Engineer: The target is the bacterial cell division protein ZipA: MRRWPLQRNDGGMTEKPTLHMFCGKIASGKSTLARDLAVAESAILIAEDDWLKALFADQMATIPDYVRCSAKLRGMMGRHVADLLNGGVSVFLDFPANTVDMRRWMRGILDETGAAHVLHVLELSDAVLLARLKERNTAGEHPFAVTEEQFHRISRHYAPPSPDEGFTIERHDSR

The starting design is an 81-residue minibinder: MKLTAEEAWEKFEKLKKHADELIEEKYSDPKLRNDPNVAFLKDELKTLMFFTEDALEDDNRDLAQELYDGAEEVVKKLEAL

Co-folded model of the target and the binder:
């Protein structure tokens, strides 16, 4: 039996649908956090990696392939998320909100729908992230190992959200 | 003979200028401006140009060439529209 989430916030409030976005470096645990929060709220989770794998797994041999497939997915996903929000459904969007351009894309969804939002920011030290990547690489479940040099190159493009962007931010740390 | 760093940067800057002009041209046409396929190609092209520049800044010319070639493919698709 499937149930729609019943909102029982003891603040006694009727809530608008909420778009949850996730910002954090590679291996920061964005997907785990997004999944855990979506389950706790019985909300819809949309995970980029799941969709890319289901739609494009046989088409992503190179970095340019991944870029192409990601762009196609984002080009249509914005409408889908907006439709869900306009239908009163909260969405946990497990797409990396790590650059200003990606957050601007997500702002477009918020502007169209008027939905409430939370930008979840995961802050972990580089040392912790590198240790996690080393563990992932030795487990052998990923097609590409991410080296320390690649981690730093990828992380250089991480742009932490600034107040000028106007997001409601919830910060999560390594604990 | 492989390109020097200066030659690789010059090649990139030429492509970037052409890409920026092409995107502006396509977005001046109301029919294309509202076409999701143009939006997909624009997003793809901008991302590839960004990563090509990053690879050049790291002096990773093999990766930069792979990304540059991908960007040229997208430019050709956008030109065909």
């Amino acid at each position: 039996m499937r149930r729609w989430p019943l909102q029982r916030n003891d603040g006694g409030m009727t809530e608008k649908p909420t778009l949850h976005m996730f910002c954090g470096k590679i291996a920061s645990g964005k997907s785990t956090l997004a999944r855990d929060l979506a389950v706790a709220e019985s909300a819809i989770l949309i995970a980029e990696d799941d969709w890319l794998k289901a739609l494009f797994a046989d088409q992503m041999a190179t970095i340019p392939d991944y870029v192409r497939c990601s762009a196609k997915l984002r080009g249509m996903m914005g409408r889908h998320v907006a439709d869900l929000l306009n239908g009163g459904v909260s969405v946990f969007l497990d797409f990396p909100a790590n650059t200003v351009d990606m957050r601007r894309w997500m702002r477009g969804i918020l502007d169209e729908t008027g939905a409430a939002h939370v930008l979840h920011v995961l802050e972990l030290s580089d040392a912790v992230l590198l240790a996690r990547l080393k563990e992932r690489n030795t487990a052998g479940e990923h097609p590409f190992a991410v080296t320390e040099e690649q981690f730093h190159r990828i992380s250089r493009h991480y742009a932490p959200p600034s107040p000028d962007e106007g997001f409601t931010i919830e910060r999560h740390d390594s604990r | 003979m492989k390109l020097t760093a200066e030659e690789a940067w010059e090649k990139f800057e030429k492509l970037k200028k052409h890409a920026d002009e092409l995107i502006e041209e396509k977005y001046s046409d109301p029919k294309l401006r509202n076409d999701p396929n143009v939006a997909f190609l624009k997003d793809e092209l901008k991302t590839l140009m960004f990563f090509t520049e990053d690879a050049l800044e790291d002096d990773n010319r093999d990766l930069a060439q792979e990304l540059y070639d991908g960007a040229e493919e997208v430019v050709k698709k956008l030109e065909a529209l």

Where do they meet?

Analyst: The structures and all effects on binding are model predictions, with no experiment behind them. Binder helices 3 and 4 lie against a mostly helical site. Target Ile63, Pro64, Val67 and Ala71 offer nonpolar surface, while target Arg74, Arg153, Arg156 and His157 add charged and polar groups.

Engineer: What does p.Phe40Leu do in binder helix 3?

Analyst: Computed binding goes up. Phenylalanine rests against target Gly75 and Met76, whereas leucine only grazes target Ala71, Lys72 and Gly75. Binder Lys46 also gains a salt bridge to target Asp101. The smaller side chain may let the helix settle more comfortably. This mutant becomes the current lead.

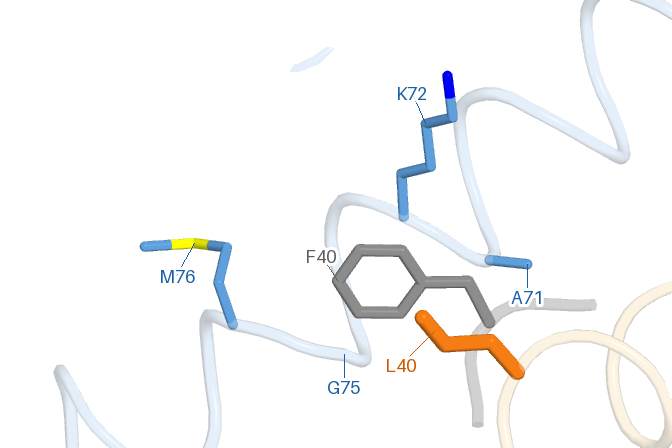
The p.Phe40Leu mutation, with the old side chain gray, the new one orange, and target Ala71, Lys72, Gly75 and Met76 blue. Throughout, dashed lines are the polar contacts of just the one model drawn; the text follows the consensus of the predictions, so the two can differ.

Engineer: How does p.Phe51Trp fare, further along that helix?

Analyst: Computed binding is about the same. Tryptophan keeps phenylalanine's contacts with target Ile63 and Val67, reaches target Tyr66 and hydrogen-bonds to target His157. The added contacts bring no evident benefit, so binder Phe51 stays.

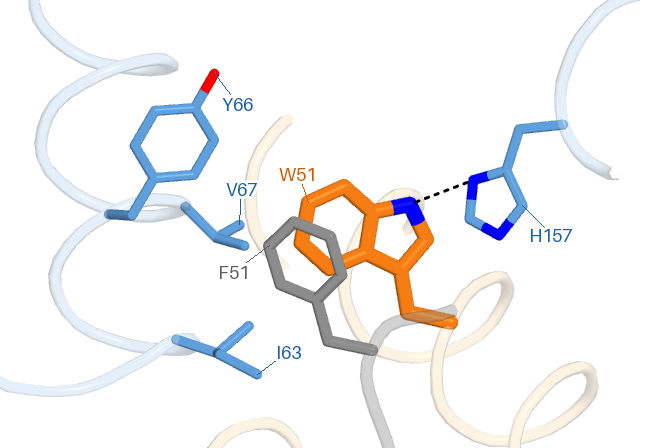
The p.Phe51Trp mutation beside target Ile63, Tyr66, Val67 and His157.

Engineer: And p.Asp43Leu + p.Asp54Trp, both in helix 3?

Analyst: The pair is predicted to be harmless, without helping. Binder position 43 trades a salt bridge with target Arg74 for nonpolar contact with target Met102. Tryptophan at 54 keeps target Arg153 and adds its neighbours Gln150 and Ile154, and the binder shifts. Gains and losses may cancel, and neither mutation is kept.

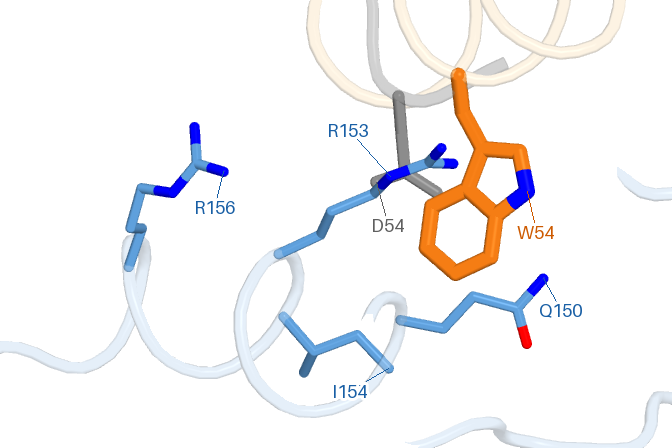
The p.Asp54Trp mutation with target Gln150, Arg153, Ile154 and Arg156.

Engineer: What about p.Asp54Ile?

Analyst: Computed binding goes up sharply. Like aspartate, isoleucine lies against target Arg153, but a backbone hydrogen bond now joins them too. The binder repositions, losing some contacts around target Val67 while its Pro36 and Ala39 reach target Trp105. A branched nonpolar group may suit arginine's hydrocarbon stem and favor this placement. This is now the current lead.

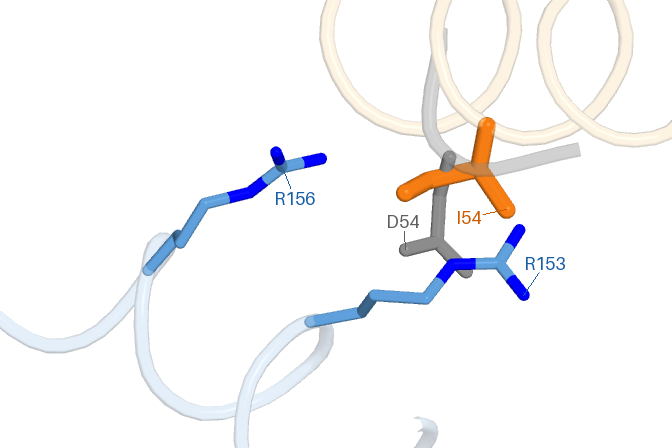
The p.Asp54Ile mutation with target Arg153 and Arg156.

Engineer: What happens with p.Leu40Phe + p.Leu63Thr, in helices 3 and 4?

Analyst: They are expected to reduce affinity greatly, and are dropped. Phenylalanine adds target Gly75 to leucine's present partners, target Arg74 and Trp105, while threonine still touches target Pro64. However, binder Asp43 loses its salt bridge to target Arg74, and binder Ile54 its backbone hydrogen bond. The ring may unseat the helix, though either mutation could contribute.

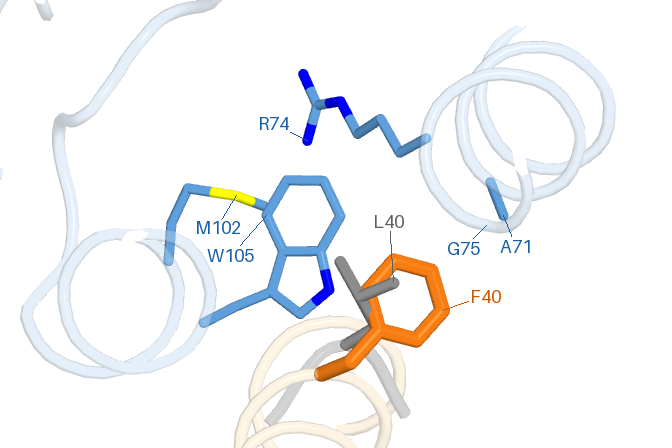
The p.Leu40Phe mutation among target Ala71, Arg74, Gly75, Met102 and Trp105.

Engineer: And p.Glu44Ser, in the middle of helix 3?

Analyst: It is predicted to be harmful. Glutamate sits against target Ala71, while serine only brushes that residue and target Val67. Binder Ile54 also loses its backbone hydrogen bond. Serine probably supplies too little nonpolar surface here, so glutamate stays.

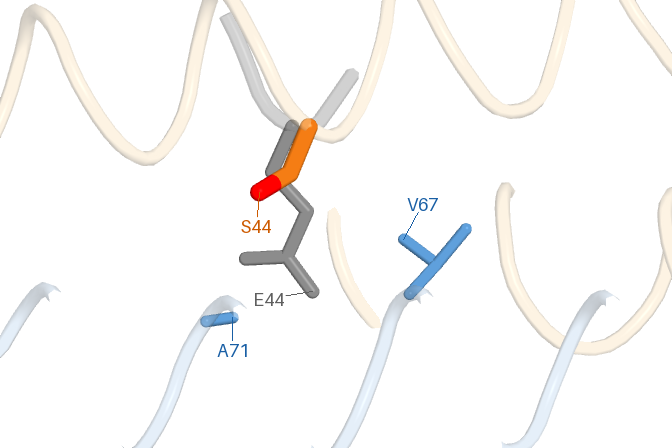
The p.Glu44Ser mutation near target Val67 and Ala71.

Engineer: How about p.Ala39Leu + p.Phe51His, on the same helix?

Analyst: Computed binding hardly moves. Binder position 39 still meets target Arg104 and Trp105, and position 51 still meets target Ile63. Binder Leu40 and Thr47 gain contacts as binder Pro36 loses its own, perhaps an even exchange. The current lead stands.

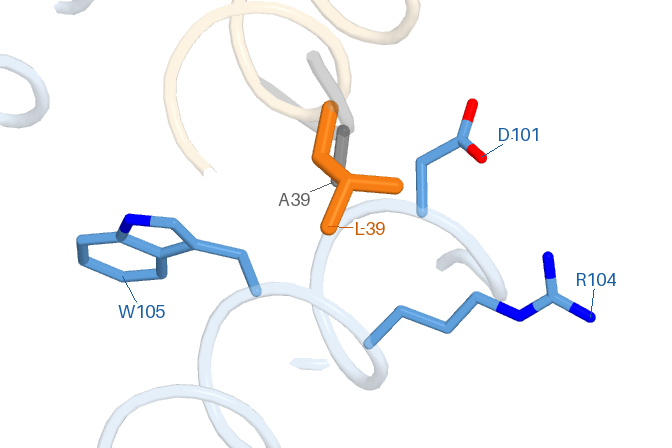
The p.Ala39Leu mutation beside target Asp101, Arg104 and Trp105.

Engineer: What comes of p.Lys46Thr + p.Leu48Tyr, also in helix 3?

Analyst: Together they are expected to enhance affinity. Threonine gives up lysine's salt bridge to target Asp101. Tyrosine lies against target Val67, as leucine does, and binder Thr47 regains contact with that valine. A better fit there may outweigh the lost bridge, but neither mutation can be credited alone. Both join the current lead.

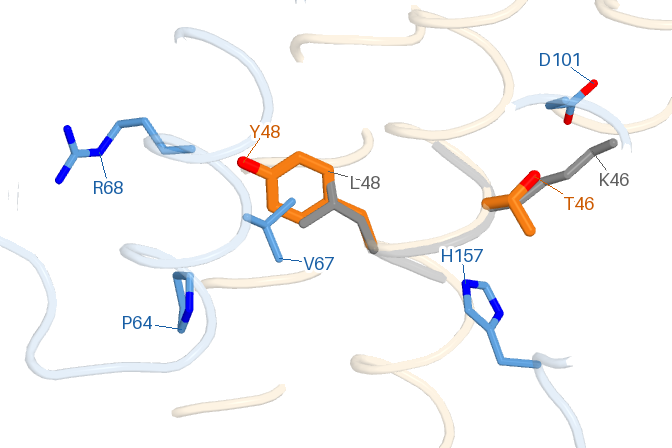
The p.Lys46Thr + p.Leu48Tyr mutations with target Pro64, Val67, Arg68, Asp101 and His157.

Engineer: What does p.Leu67Met do in helix 4?

Analyst: Computed binding goes down, so leucine stays. Both side chains touch target Pro64, and the contacts do not explain the difference. Methionine is more flexible and may cost more to hold in place.

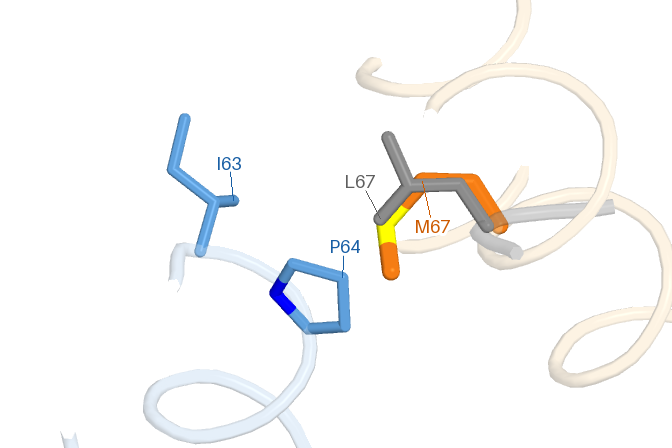
The p.Leu67Met mutation beside target Ile63 and Pro64.

Engineer: Back in helix 3, what about p.Glu44Val?

Analyst: It is predicted to be harmless, but offers no gain and is not kept. Valine preserves glutamate's contact with target Ala71. Taken with the serine mutant, this suggests that covering the alanine matters more than carrying a charge.

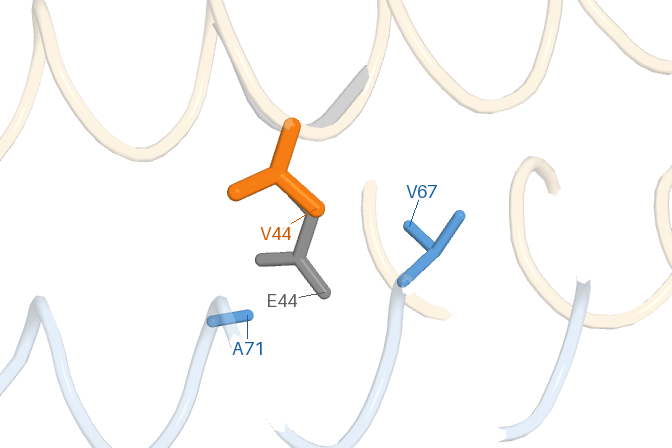
The p.Glu44Val mutation near target Val67 and Ala71.

Engineer: And p.Leu67Tyr?

Analyst: That is expected to reduce affinity. Tyrosine reaches target Ile63 as well as target Pro64, but binder Phe51 loses its hold on target Ile63 and Val67. The larger ring seems to gain its contact at a neighbour's expense, and leucine remains.

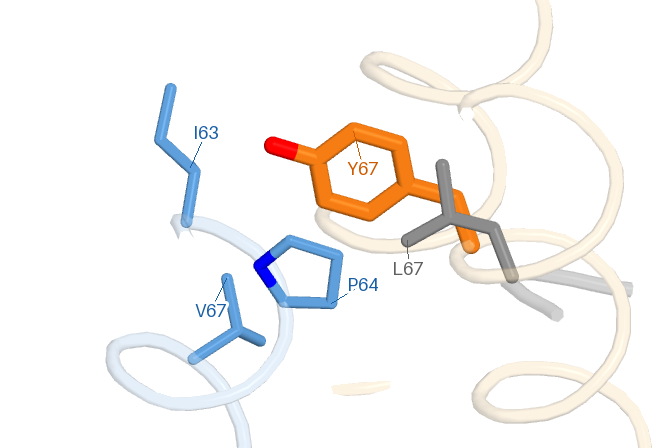
The p.Leu67Tyr mutation with target Ile63, Pro64 and Val67.

Engineer: How does p.Thr46His compare?

Analyst: Computed binding stays level. Histidine, like threonine, only skims target Asp101 and His157, so probably neither contributes much directly. The current lead keeps threonine.

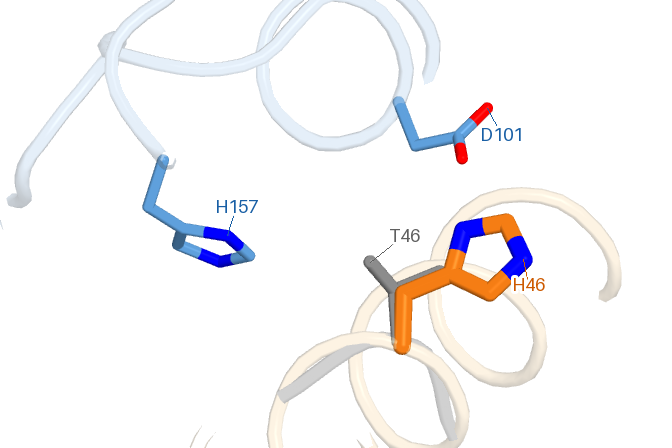
The p.Thr46His mutation near target Asp101 and His157.

Engineer: What about p.Leu40Phe + p.Phe50Lys in helix 3?

Analyst: The pair is predicted to be very harmful, and is dropped. Phenylalanine at 40 again adds target Gly75. At 50, the original ring spans target Arg153 and His157, whereas lysine keeps only the histidine and brings positive charge to an arginine-rich patch. Crowding at 40 and poor chemistry at 50 are both plausible, and this mutant cannot separate them.

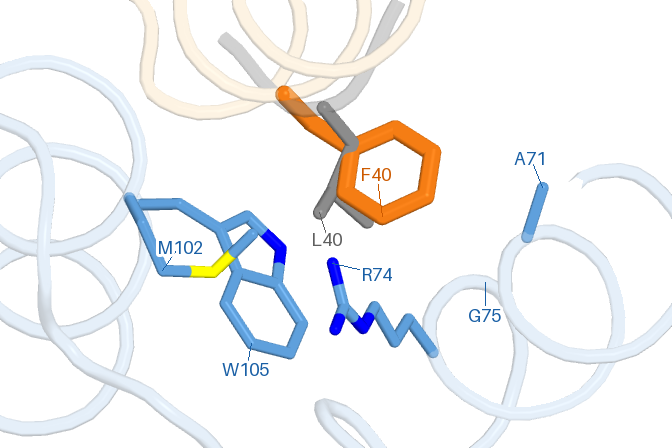
The p.Leu40Phe mutation with target Ala71, Arg74, Gly75, Met102 and Trp105.

Engineer: And p.Tyr27Glu, over in helix 1?

Analyst: Expected affinity is essentially unchanged. Tyrosine scarcely reaches target Asp101 and Arg104. Glutamate forms a salt bridge with the arginine but also approaches the negative aspartate, so attraction and repulsion may balance. Tyrosine stays.

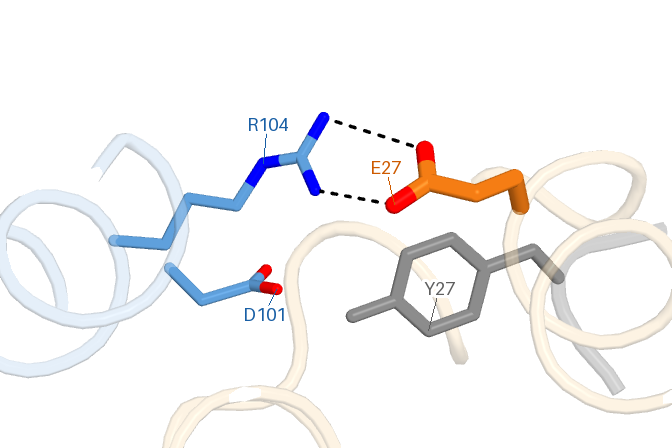
The p.Tyr27Glu mutation beside target Asp101 and Arg104.

Engineer: What does p.Leu63Ile do in helix 4?

Analyst: It is predicted to be neutral and is not carried forward. Isoleucine retains leucine's contact with target Pro64 and adds target Thr62. Either nonpolar shape appears to serve.

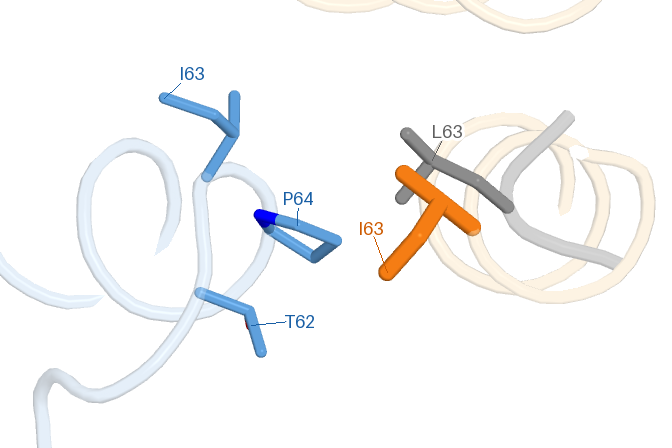
The binder's p.Leu63Ile mutation beside target Thr62, Ile63 and Pro64.

Engineer: How does p.Tyr48Arg fare?

Analyst: Computed binding goes down, and tyrosine is retained. Both residues touch target Val67, so the contacts alone give no reason. A flexible, positive side chain may cover valine less well, particularly with target Arg68 nearby.

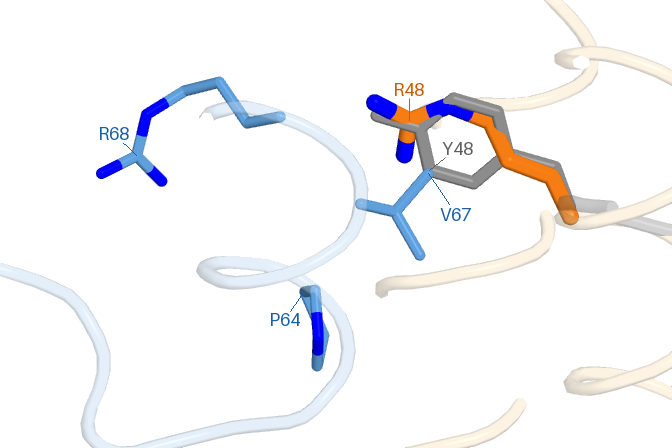
The p.Tyr48Arg mutation with target Pro64, Val67 and Arg68.

Engineer: And p.Ala39Glu + p.Leu67Ile, in helices 3 and 4?

Analyst: Computed binding goes down steeply, so neither is kept. Glutamate retains alanine's contact with target Arg104 and adds target Trp105, but sits near the like charge of target Asp101. Binder Pro36 leaves target Trp105 and Gly108. The new isoleucine keeps target Pro64 and adds target Ile63. Repulsion could be responsible, but so could position 67, where other replacements also lower computed binding.

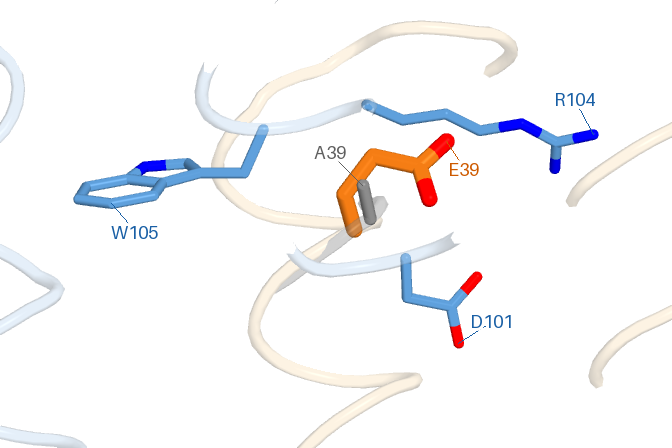
The p.Ala39Glu mutation near target Asp101, Arg104 and Trp105.

Engineer: Which design ranks best overall?

Analyst: The one carrying p.Phe40Leu + p.Lys46Thr + p.Leu48Tyr + p.Asp54Ile, with computed binding far above the start. Its sequence is: MKLTAEEAWEKFEKLKKHADELIEEKYSDPKLRNDPNVALLKDELTTYMFFTEIALEDDNRDLAQELYDGAEEVVKKLEAL

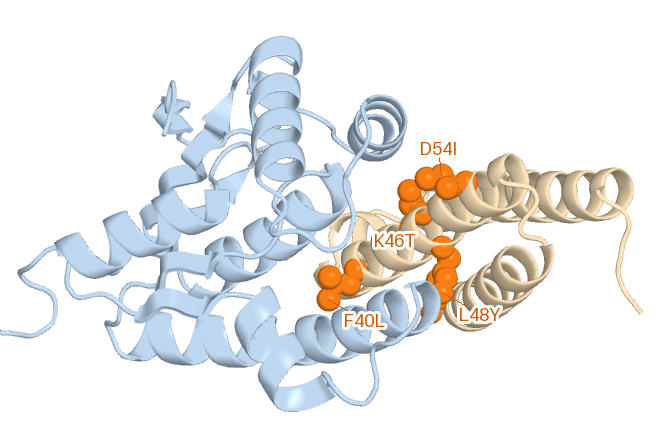
The whole complex, with ZipA pale blue, the binder pale orange and the side chains that differ from the start as orange spheres.

Engineer: So what does this target want from a binder?

Analyst: The predictions favor an interface carried by binder helix 3. They prefer leucine at 40 against target Arg74 and Trp105, and especially isoleucine at 54 against target Arg153. Tyrosine at 48 over target Val67 is favored together with threonine at 46, and position 44 seems to need enough carbon to cover target Ala71. In helix 4, leucine is preferred at 67 against target Pro64, while 63 accepts leucine or isoleucine.

The best design also keeps rings at 50 and 51, and salt bridges from binder Lys42 to target Asp101, binder Asp43 to target Arg74, and binder Glu57 and Asp58 to target Arg153.

The predictions disfavor phenylalanine at binder position 40, serine at 44, arginine at 48, and methionine or tyrosine at 67. Glutamate at 39, lysine at 50, threonine at 63 and isoleucine at 67 are suspect too, though each appears only in a double mutant.